Biochemist: The target is a redox-active disulfide protein from Methanobrevibacter, or possibly one domain of it: MVYKVEVFTSPTCPHCPGAVRLVEKAKEELGDALDVTIYNTAEAEAMEIARKYHIMYVPTIIIDGEIKFQGAPSYDELMAELK

The starting binder is an antibody Fv: VH: QVQLPESGPRLVKPSETLSLTCSVSGESITSGGNYWTWIRQHPGKGLEWIGNIYPGGTADYSPSLKTRLTISIDTSKNQFYLRLNSATAADTAVYYCAREGYDFLSYAWAHVGMDVWGQGTTVTVSS VL: DIVMTQSPLSLPVTPGEPASISCRSSQSLVNEYGINFLDWYLQKPGQSPQLLIYLASNRASGVPDRFSGSGSGTYFTLKISRVEAEDVGVYYCMQLYNEPFTFGQGTKVEIK

A model of the two together, with the target as the first chain:
């Protein structure tokens, strides 16, 4: 099974680089089991997707179409959702 | 207007836990995409970031304090908290809570700084 | 940790004259989008800090237009075009590029 992981970020968000690094670390560990997309909400298409999900915080991590984390989780918390 | 009064004991004995409350008034702590922050200022010194939390309960901590520090939030009381275990004289400071503001309605979750601060509360760690 | 160094540490001023404060970071604060993660705060005597400038150059709501910020990468400047008596206090820069977020040591502005 492949997990679809979507990370919503903004260009001015101090907490967003940490979340991206955690998801990239998870992708390094799990390989083809993760399909990772990083969205930048300053881009119109990404903003419309974020609004459709009703995102309130950046970063937000969505796994298989469901909001799992608002803010950056720990690596252990992230990996627990990918098992 | 949004206000962030800090409260808690002004005198803490060494080795005891320093506990502070920030009460958010004028808005819901959950309504705006903001992070909630603790900052302290030692006597005659500058500002030190301690950590922050968002309503989902995940906290970020300054590495120098992380082993003794808990920041937590209670959305039903519209409050967030600082707990610093094993206090020493080095923890004597003015403690501020602050809103780390985001403009999530007008811009794609754009950072706008620590735009609201509490009045500060002085905590002295002394026997 | 990113070290923030302010200059000068003490700045005596005459009302009506310009003032300038600099802030250097031990590493670049600019991201891939050209955003500089540097804020400026003023702490007036006996008060809490207040936001002046966010992301290097954006004036916060209610801040007079005599305050301006500029710079990029590792070097930033706060300018007051015409100092007023109410501008006295300690000015801090703060980086939000990497945790732990850190402040400069402060610049005390006072009337000569």
């Amino acid at each position: 099974m492949v997990y679809k992981v979507e990370v919503f970020t903004s260009p001015t968000c101090p907490h967003c680089p940490g979340a991206v690094r955690l998801v990239e670390k998870a992708k390094e560990e799990l390989g083809d089991a993760l399909d990772v997309t990083i969205y930048n909400t300053a881009e119109a298409e990404a903003m419309e997707i974020a609004r459709k999900y009703h995102i309130m915080y950046v970063p937000t991590i969505i796994i298989d179409g469901e909001i799992k984390f608002q803010g950056a989780p720990s690596y252990d918390e992230l990996m627990a959702e990918l098992k | 207007q949004v206000q962030l009064p800090e409260s808690g004991p002004r005198l803490v004995k060494p080795s005891e836990t320093l506990s502070l409350t920030c009460s958010v008034s004028g808005e819901s702590i959950t309504s705006g995409g903001n992070y909630w922050t603790w900052i302290r200022q030692h006597p005659g010194k500058g500002l030190e970031w301690i950590g922050n939390i968002y309503p989902g309960g995940t906290a970020d901590y300054s590495p120098s304090l992380k082993t003794r520090l808990t920041i937590s939030i209670d959305t039903s009381k519209n409050q967030f908290y600082l707990r610093l275990n094993s206090a020493t004289a080095a923890d004597t400071a003015v403690y501020y809570c602050a809103r780390e503001g985001y403009d999530f309605l007008s811009y794609a979750w754009a950072h706008v700084g620590m735009d609201v601060w509490g009045q500060g509360t002085t905590v002295t760690v002394s026997s | 940790d990113i070290v923030m160094t302010q200059s000068p540490l003490s700045l005596p001023v005459t009302p009506g004259e310009p003032a300038s404060i600099s802030c250097r970071s031990s590493q670049s604060l600019v991201n891939e989008y050209g955003i500089n993660f540097l804020d400026w705060y003023l702490q007036k005597p006996g008060q809490s800090p207040q936001l002046l400038i966010y992301l290097a150059s954006n004036r916060a709501s209610g801040v007079p237009d005599r305050f301006s910020g500029s710079g990029s990468g590792t070097y930033f400047t706060l300018k007051i075009s015409r100092v007023e008596a109410e501008d006295v206090g300690v000015y801090y820069c703060m980086q939000l590029y990497n945790e732990p977020f850190t402040f400069g040591q402060g610049t005390k502005v006072e009337i000569k």

Where do they meet?

Structural biologist: Mainly at the target's S10 to H15, where a loop enters a helix, and its I55 to V58 loop, flanked by N40, T41, A50, Q70 and G71. Binder residues carry VH or VL, unprefixed ones are the target's, and numbering is sequential along each chain. All structures and binding outcomes here are computed, and none has been measured.

Biochemist: How should the VL F101D variant rank against the starting design?

Structural biologist: Below it in predicted binding. VL F101, in CDR-L3, rests against P14 and H15, and with aspartate no reliable pose emerges. A small, charged group is probably a poor cover for those two rings.

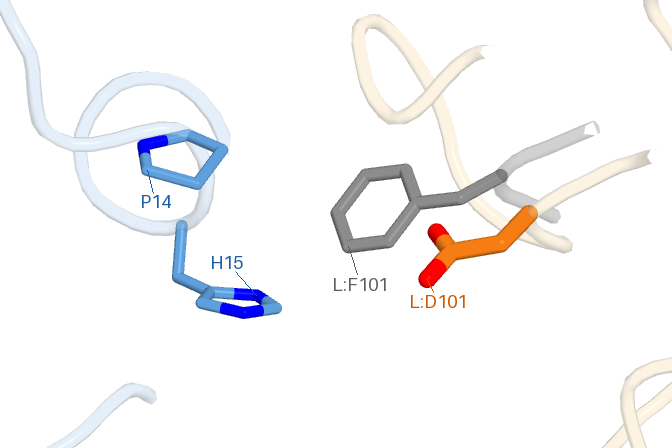
VL F101D beside target P14 and H15, with the old side chain gray, the new one orange and target residues blue. Dashes in these pictures mark polar contacts in a single prediction; the text follows the consensus of the predictions, so the two can differ.

Biochemist: Is binding lost with VL Y33K?

Structural biologist: Yes, predicted binding declines sharply. This CDR-L1 tyrosine lies against P11 and N40, whereas the lysine variant cannot be placed with confidence. A flexible, charged chain may be unable to replace the ring's flat surface.

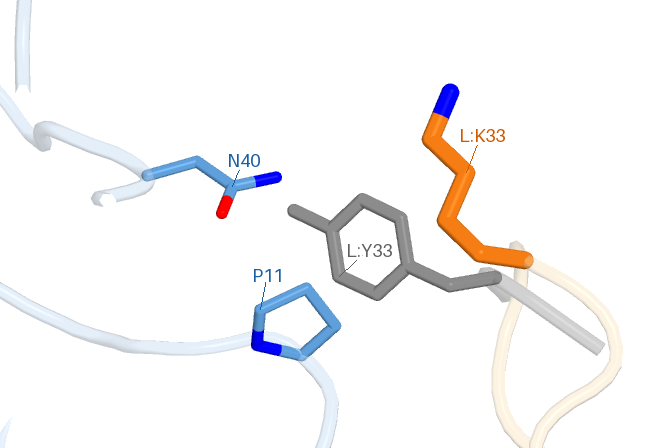
VL Y33K laid onto the earlier design's pose, with target P11 and N40.

Biochemist: Is VH W109E a gain-of-affinity mutation?

Structural biologist: No, it greatly reduces predicted affinity. This CDR-H3 tryptophan touches T41, A50 and I55 through V58. It also hydrogen-bonds to the M56 backbone and, through its own backbone, to S10. Glutamate leaves the pose uncertain, plausibly because burying a charge in a largely nonpolar patch is costly.

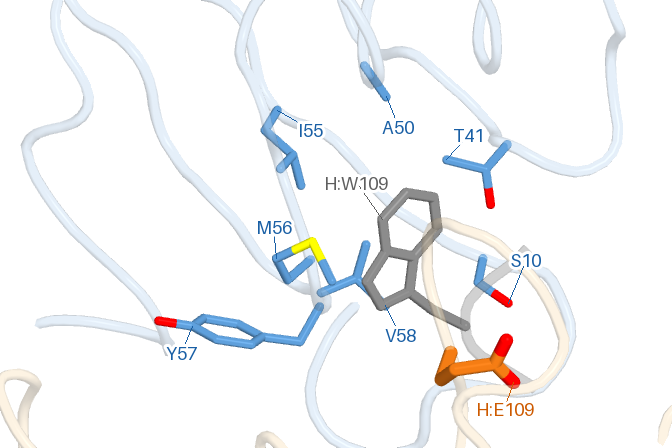
VH W109E with target S10, T41, A50 and I55 through V58.

Biochemist: Does VH A108T help or hurt?

Structural biologist: It helps, by prediction, and this variant becomes the best design so far. The CDR-H3 alanine only grazes S10, T41, A42 and M47. With threonine, the residue's backbone hydrogen-bonds to T41, and neighboring VH W109 reaches F8. Since the new bond uses the main chain, the branched side chain may act by adjusting the loop's shape.

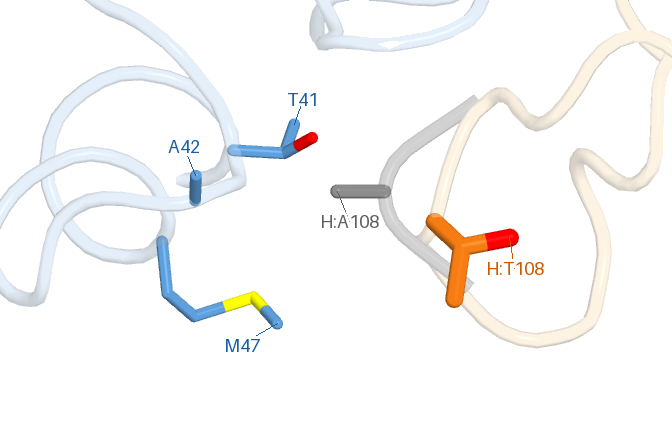
VH A108T with target T41, A42 and M47.

Biochemist: On that background, does VH P55K push affinity up or down?

Structural biologist: Far down, in the model. The CDR-H2 proline sits against Y57, and lysine yields no dependable pose. Proline offers both a compact nonpolar surface and a restrained backbone, and losing either could matter.

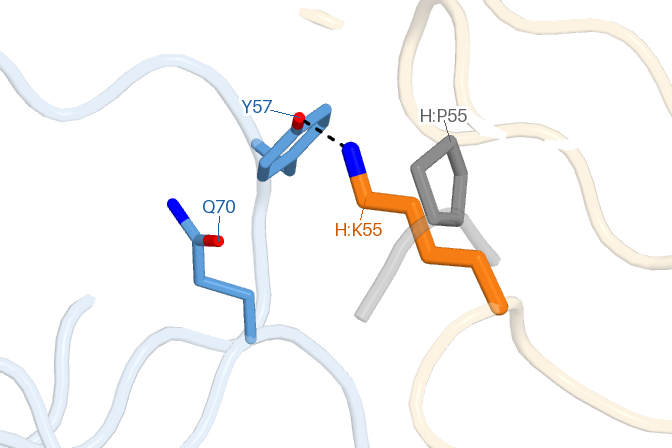
VH P55K with target Y57 and Q70.

Biochemist: Is it correct to say that VH Y54F outperforms the best design so far?

Structural biologist: No, it is predicted to underperform badly. The CDR-H2 tyrosine contacts Q70 and G71 and hydrogen-bonds to the Q70 backbone. Phenylalanine keeps both contacts and adds Y57, but loses the bond. Although VH H111 gains a backbone-to-backbone bond with T12, VH Y35 loses its bond to V58, VH P55 leaves Y57, and VH Y102 leaves C13. The hydroxyl seems to help position the surrounding interface.

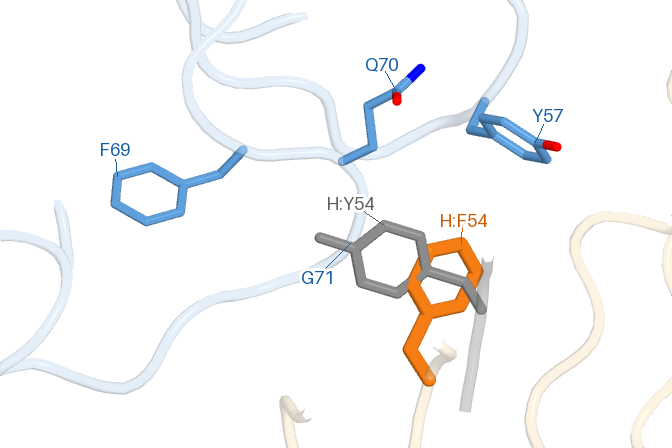
VH Y54F with target Y57, F69, Q70 and G71.

Biochemist: Where should VH H111S rank against the best design so far?

Structural biologist: Far below it in predicted binding. This CDR-H3 histidine leans on T12 and P14 while its backbone hydrogen-bonds to T12. Serine could in principle keep that bond, yet no convincing pose forms, suggesting that the ring's bulk matters.

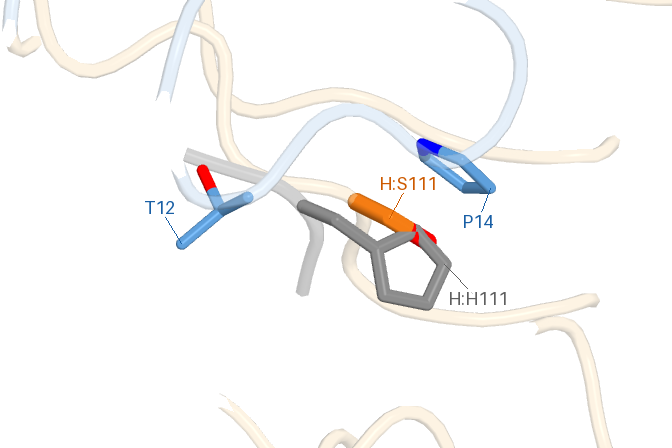
VH H111S with target T12 and P14.

Biochemist: Is binding lost with VH G33D?

Structural biologist: Yes, computed binding falls steeply. The CDR-H1 glycine just brushes M56 and Y57, and with aspartate the pose is unresolved. Such light contacts explain little, though there may be no room for a side chain, or the loop may need glycine's flexibility.

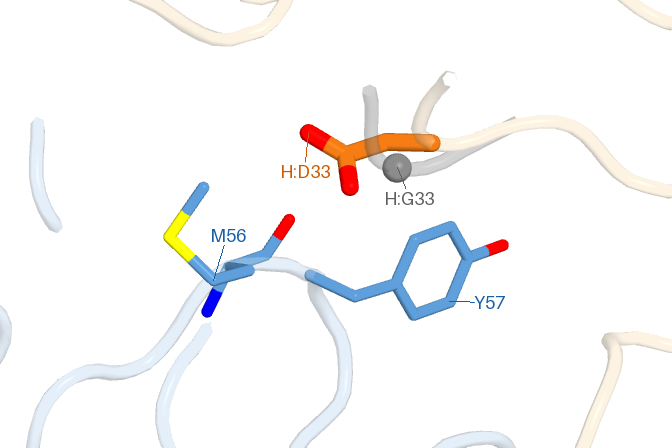
VH G33D with target M56 and Y57.

Biochemist: Does VH W109E + VH H111D bring a gain in affinity?

Structural biologist: No, expected affinity is much lower. The pair removes the tryptophan spanning F8, T41, A50 and I55 through V58, along with the histidine on T12 and P14, and no trustworthy pose remains. Two nearby acids probably suit these surfaces poorly, but the glutamate is damaging without the aspartate, whose share is unknown.

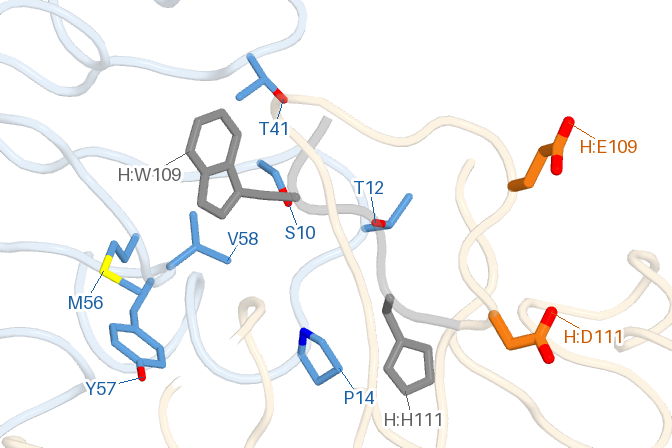
VH W109E + VH H111D laid onto the earlier design's pose, with target S10, T12, P14, T41 and M56 through V58.

Biochemist: Does VL L96G + VL F101R help or hurt?

Structural biologist: It hurts predicted binding severely. Both original CDR-L3 residues touch P14, and VL F101 also meets H15. The variant has no well-defined pose. Stripping nonpolar cover from P14 is a likely cause, though the two mutations cannot be separated.

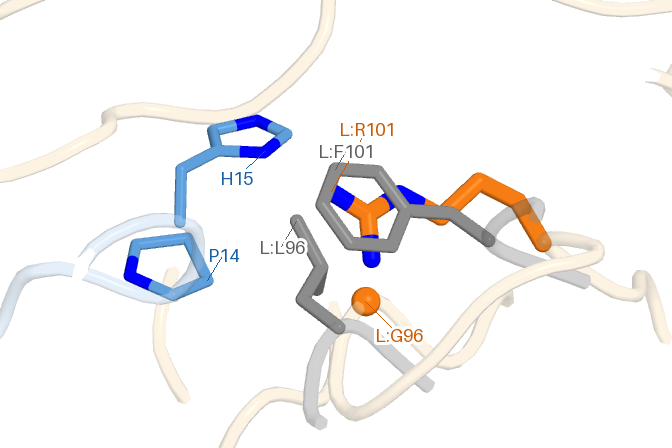
VL L96G + VL F101R with target P14 and H15.

Biochemist: In your view, does VL E99L move affinity up or down?

Structural biologist: Down, by a large predicted margin. In the best design so far, this CDR-L3 glutamate hydrogen-bonds to H15, while leucine makes no lasting contact. VH Y102 now bonds to H15 but leaves C13 and V58, and VH W109 leaves F8. New backbone bonds from VH T108 to S10 and VH H111 to T12 apparently cannot compensate. I infer that a polar partner for H15 here helps keep other contacts in place.

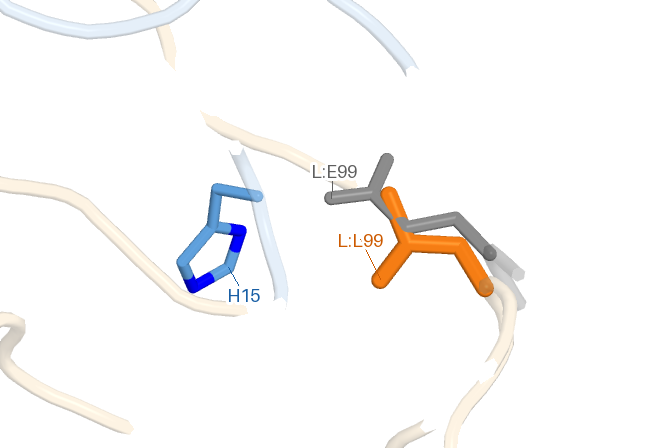
VL E99L with target H15.

Biochemist: Would it be correct to say that VL N31I beats the best design so far?

Structural biologist: No, its modelled binding is far weaker. The CDR-L1 asparagine hydrogen-bonds to the P11 backbone, whereas isoleucine merely skims P11 and P17. It probably gives up a well-placed bond for almost no packing.

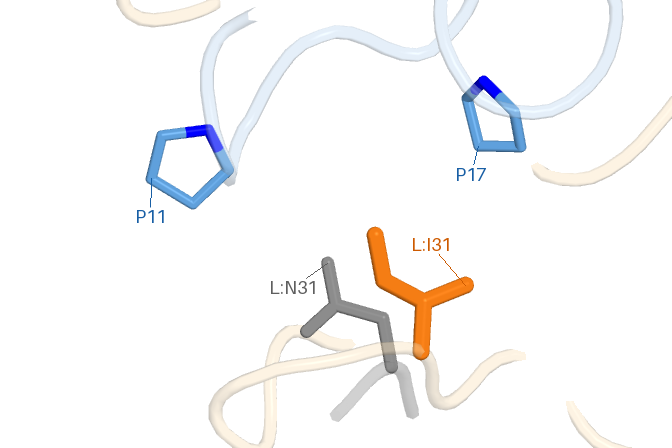
VL N31I with target P11 and P17.

Biochemist: How should VH W109F + VL L55I rank against the best design so far?

Structural biologist: Above it in predicted binding, so both mutations join VH A108T. Phenylalanine retains T41, I55 through V58 and the backbone bond to S10, but gives up F8, A50 and the bond to M56. Meanwhile, VH G33 gains a backbone-to-backbone bond with M56, and VH Y107 settles against A50 and bonds to its backbone. In CDR-L2, leucine's contact with T12 becomes marginal with isoleucine. The smaller ring may let nearby residues approach, but neither mutation can be credited alone.

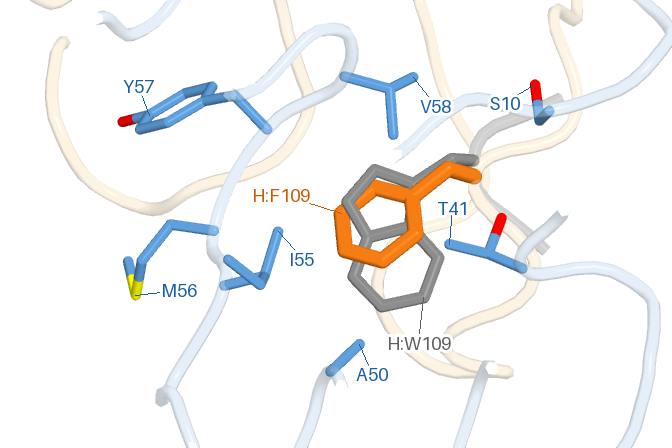
VH W109F with target S10, T41, A50 and I55 through V58.

Biochemist: Is binding lost on adding VH Y35N?

Structural biologist: No, predicted binding improves, and the mutation is kept. The CDR-H1 tyrosine touches V58 and hydrogen-bonds to its backbone, while asparagine bonds to H15 instead. VH Y54 takes over both V58 interactions, and VH T58 meets G71. The shorter side chain seems to give H15 a polar partner while making room for CDR-H2.

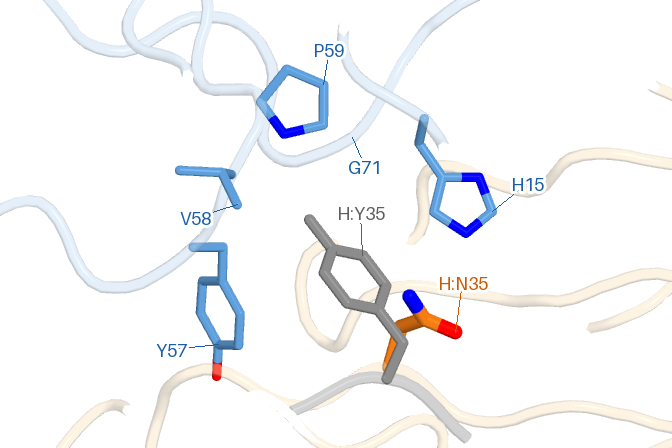
VH Y35N with target H15, Y57, V58, P59 and G71.

Biochemist: Is VH Y54F + VH F109S a gain-of-affinity pair?

Structural biologist: No, it cuts predicted affinity heavily. VH F54 keeps Y57 and G71 and adds H15 and A72, but loses Q70 and both V58 interactions. VH S109 only brushes T12, abandoning S10, T41 and I55 through V58. VH T30 and VH G33 also lose their bonds to Y57 and M56, while VH T58 trades G71 for F69 and VH F104 picks up T41 and M47. Both mutations plausibly loosen the hold on the I55 to V58 loop.

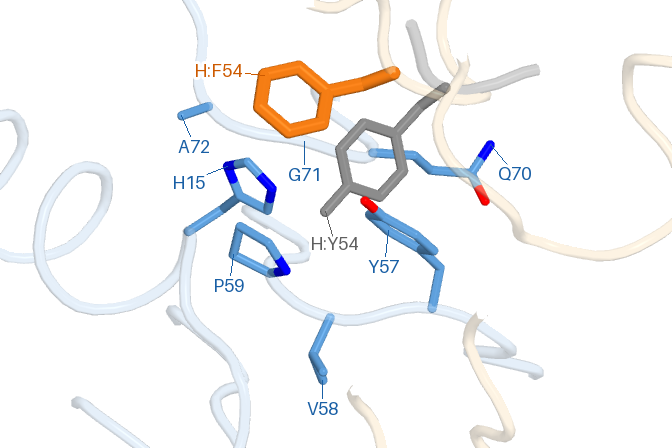
VH Y54F with target H15, Y57 through P59 and Q70 through A72.

Biochemist: Which design is best overall?

Structural biologist: The one carrying VH Y35N + VH A108T + VH W109F + VL L55I. Its interface is confidently modelled, and it is predicted to bind far better than the start: VH: QVQLPESGPRLVKPSETLSLTCSVSGESITSGGNNWTWIRQHPGKGLEWIGNIYPGGTADYSPSLKTRLTISIDTSKNQFYLRLNSATAADTAVYYCAREGYDFLSYTFAHVGMDVWGQGTTVTVSS VL: DIVMTQSPLSLPVTPGEPASISCRSSQSLVNEYGINFLDWYLQKPGQSPQLLIYIASNRASGVPDRFSGSGSGTYFTLKISRVEAEDVGVYYCMQLYNEPFTFGQGTKVEIK

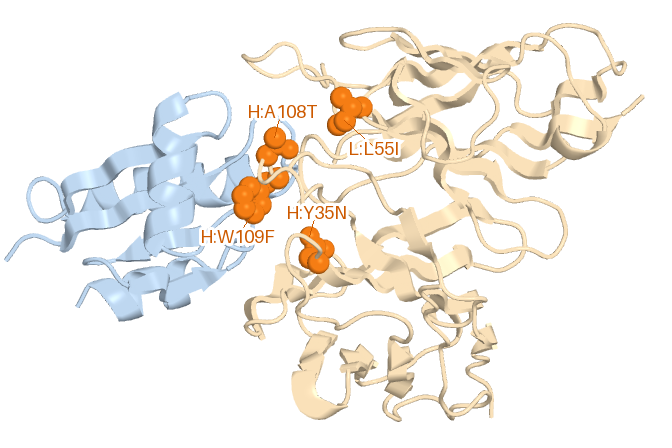
The whole final complex, with the target pale blue, the binder pale orange and side chains that differ from the start as orange spheres.

Biochemist: What does this target want from a binder?

Structural biologist: The predictions favor an aromatic ring at VH 109 against T41 and I55 through V58, with threonine at VH 108 and VH Y107 reaching the helix around A50. Along the same target loop, they favor glycine at VH 33, proline at VH 55 and tyrosine, hydroxyl included, at VH 54.

Around P11 to H15, they favor rings at VL Y33, VL F101 and VH H111, together with polar partners: VL N31 for the P11 backbone and VH N35 for H15. Glutamate is also preferred to leucine at VL 99. They disfavor replacing the packing rings with charged or tiny side chains, putting aspartate at VH 33, and trading the hydrogen-bonding groups at VH 54, VL 31 and VL 99 for nonpolar ones.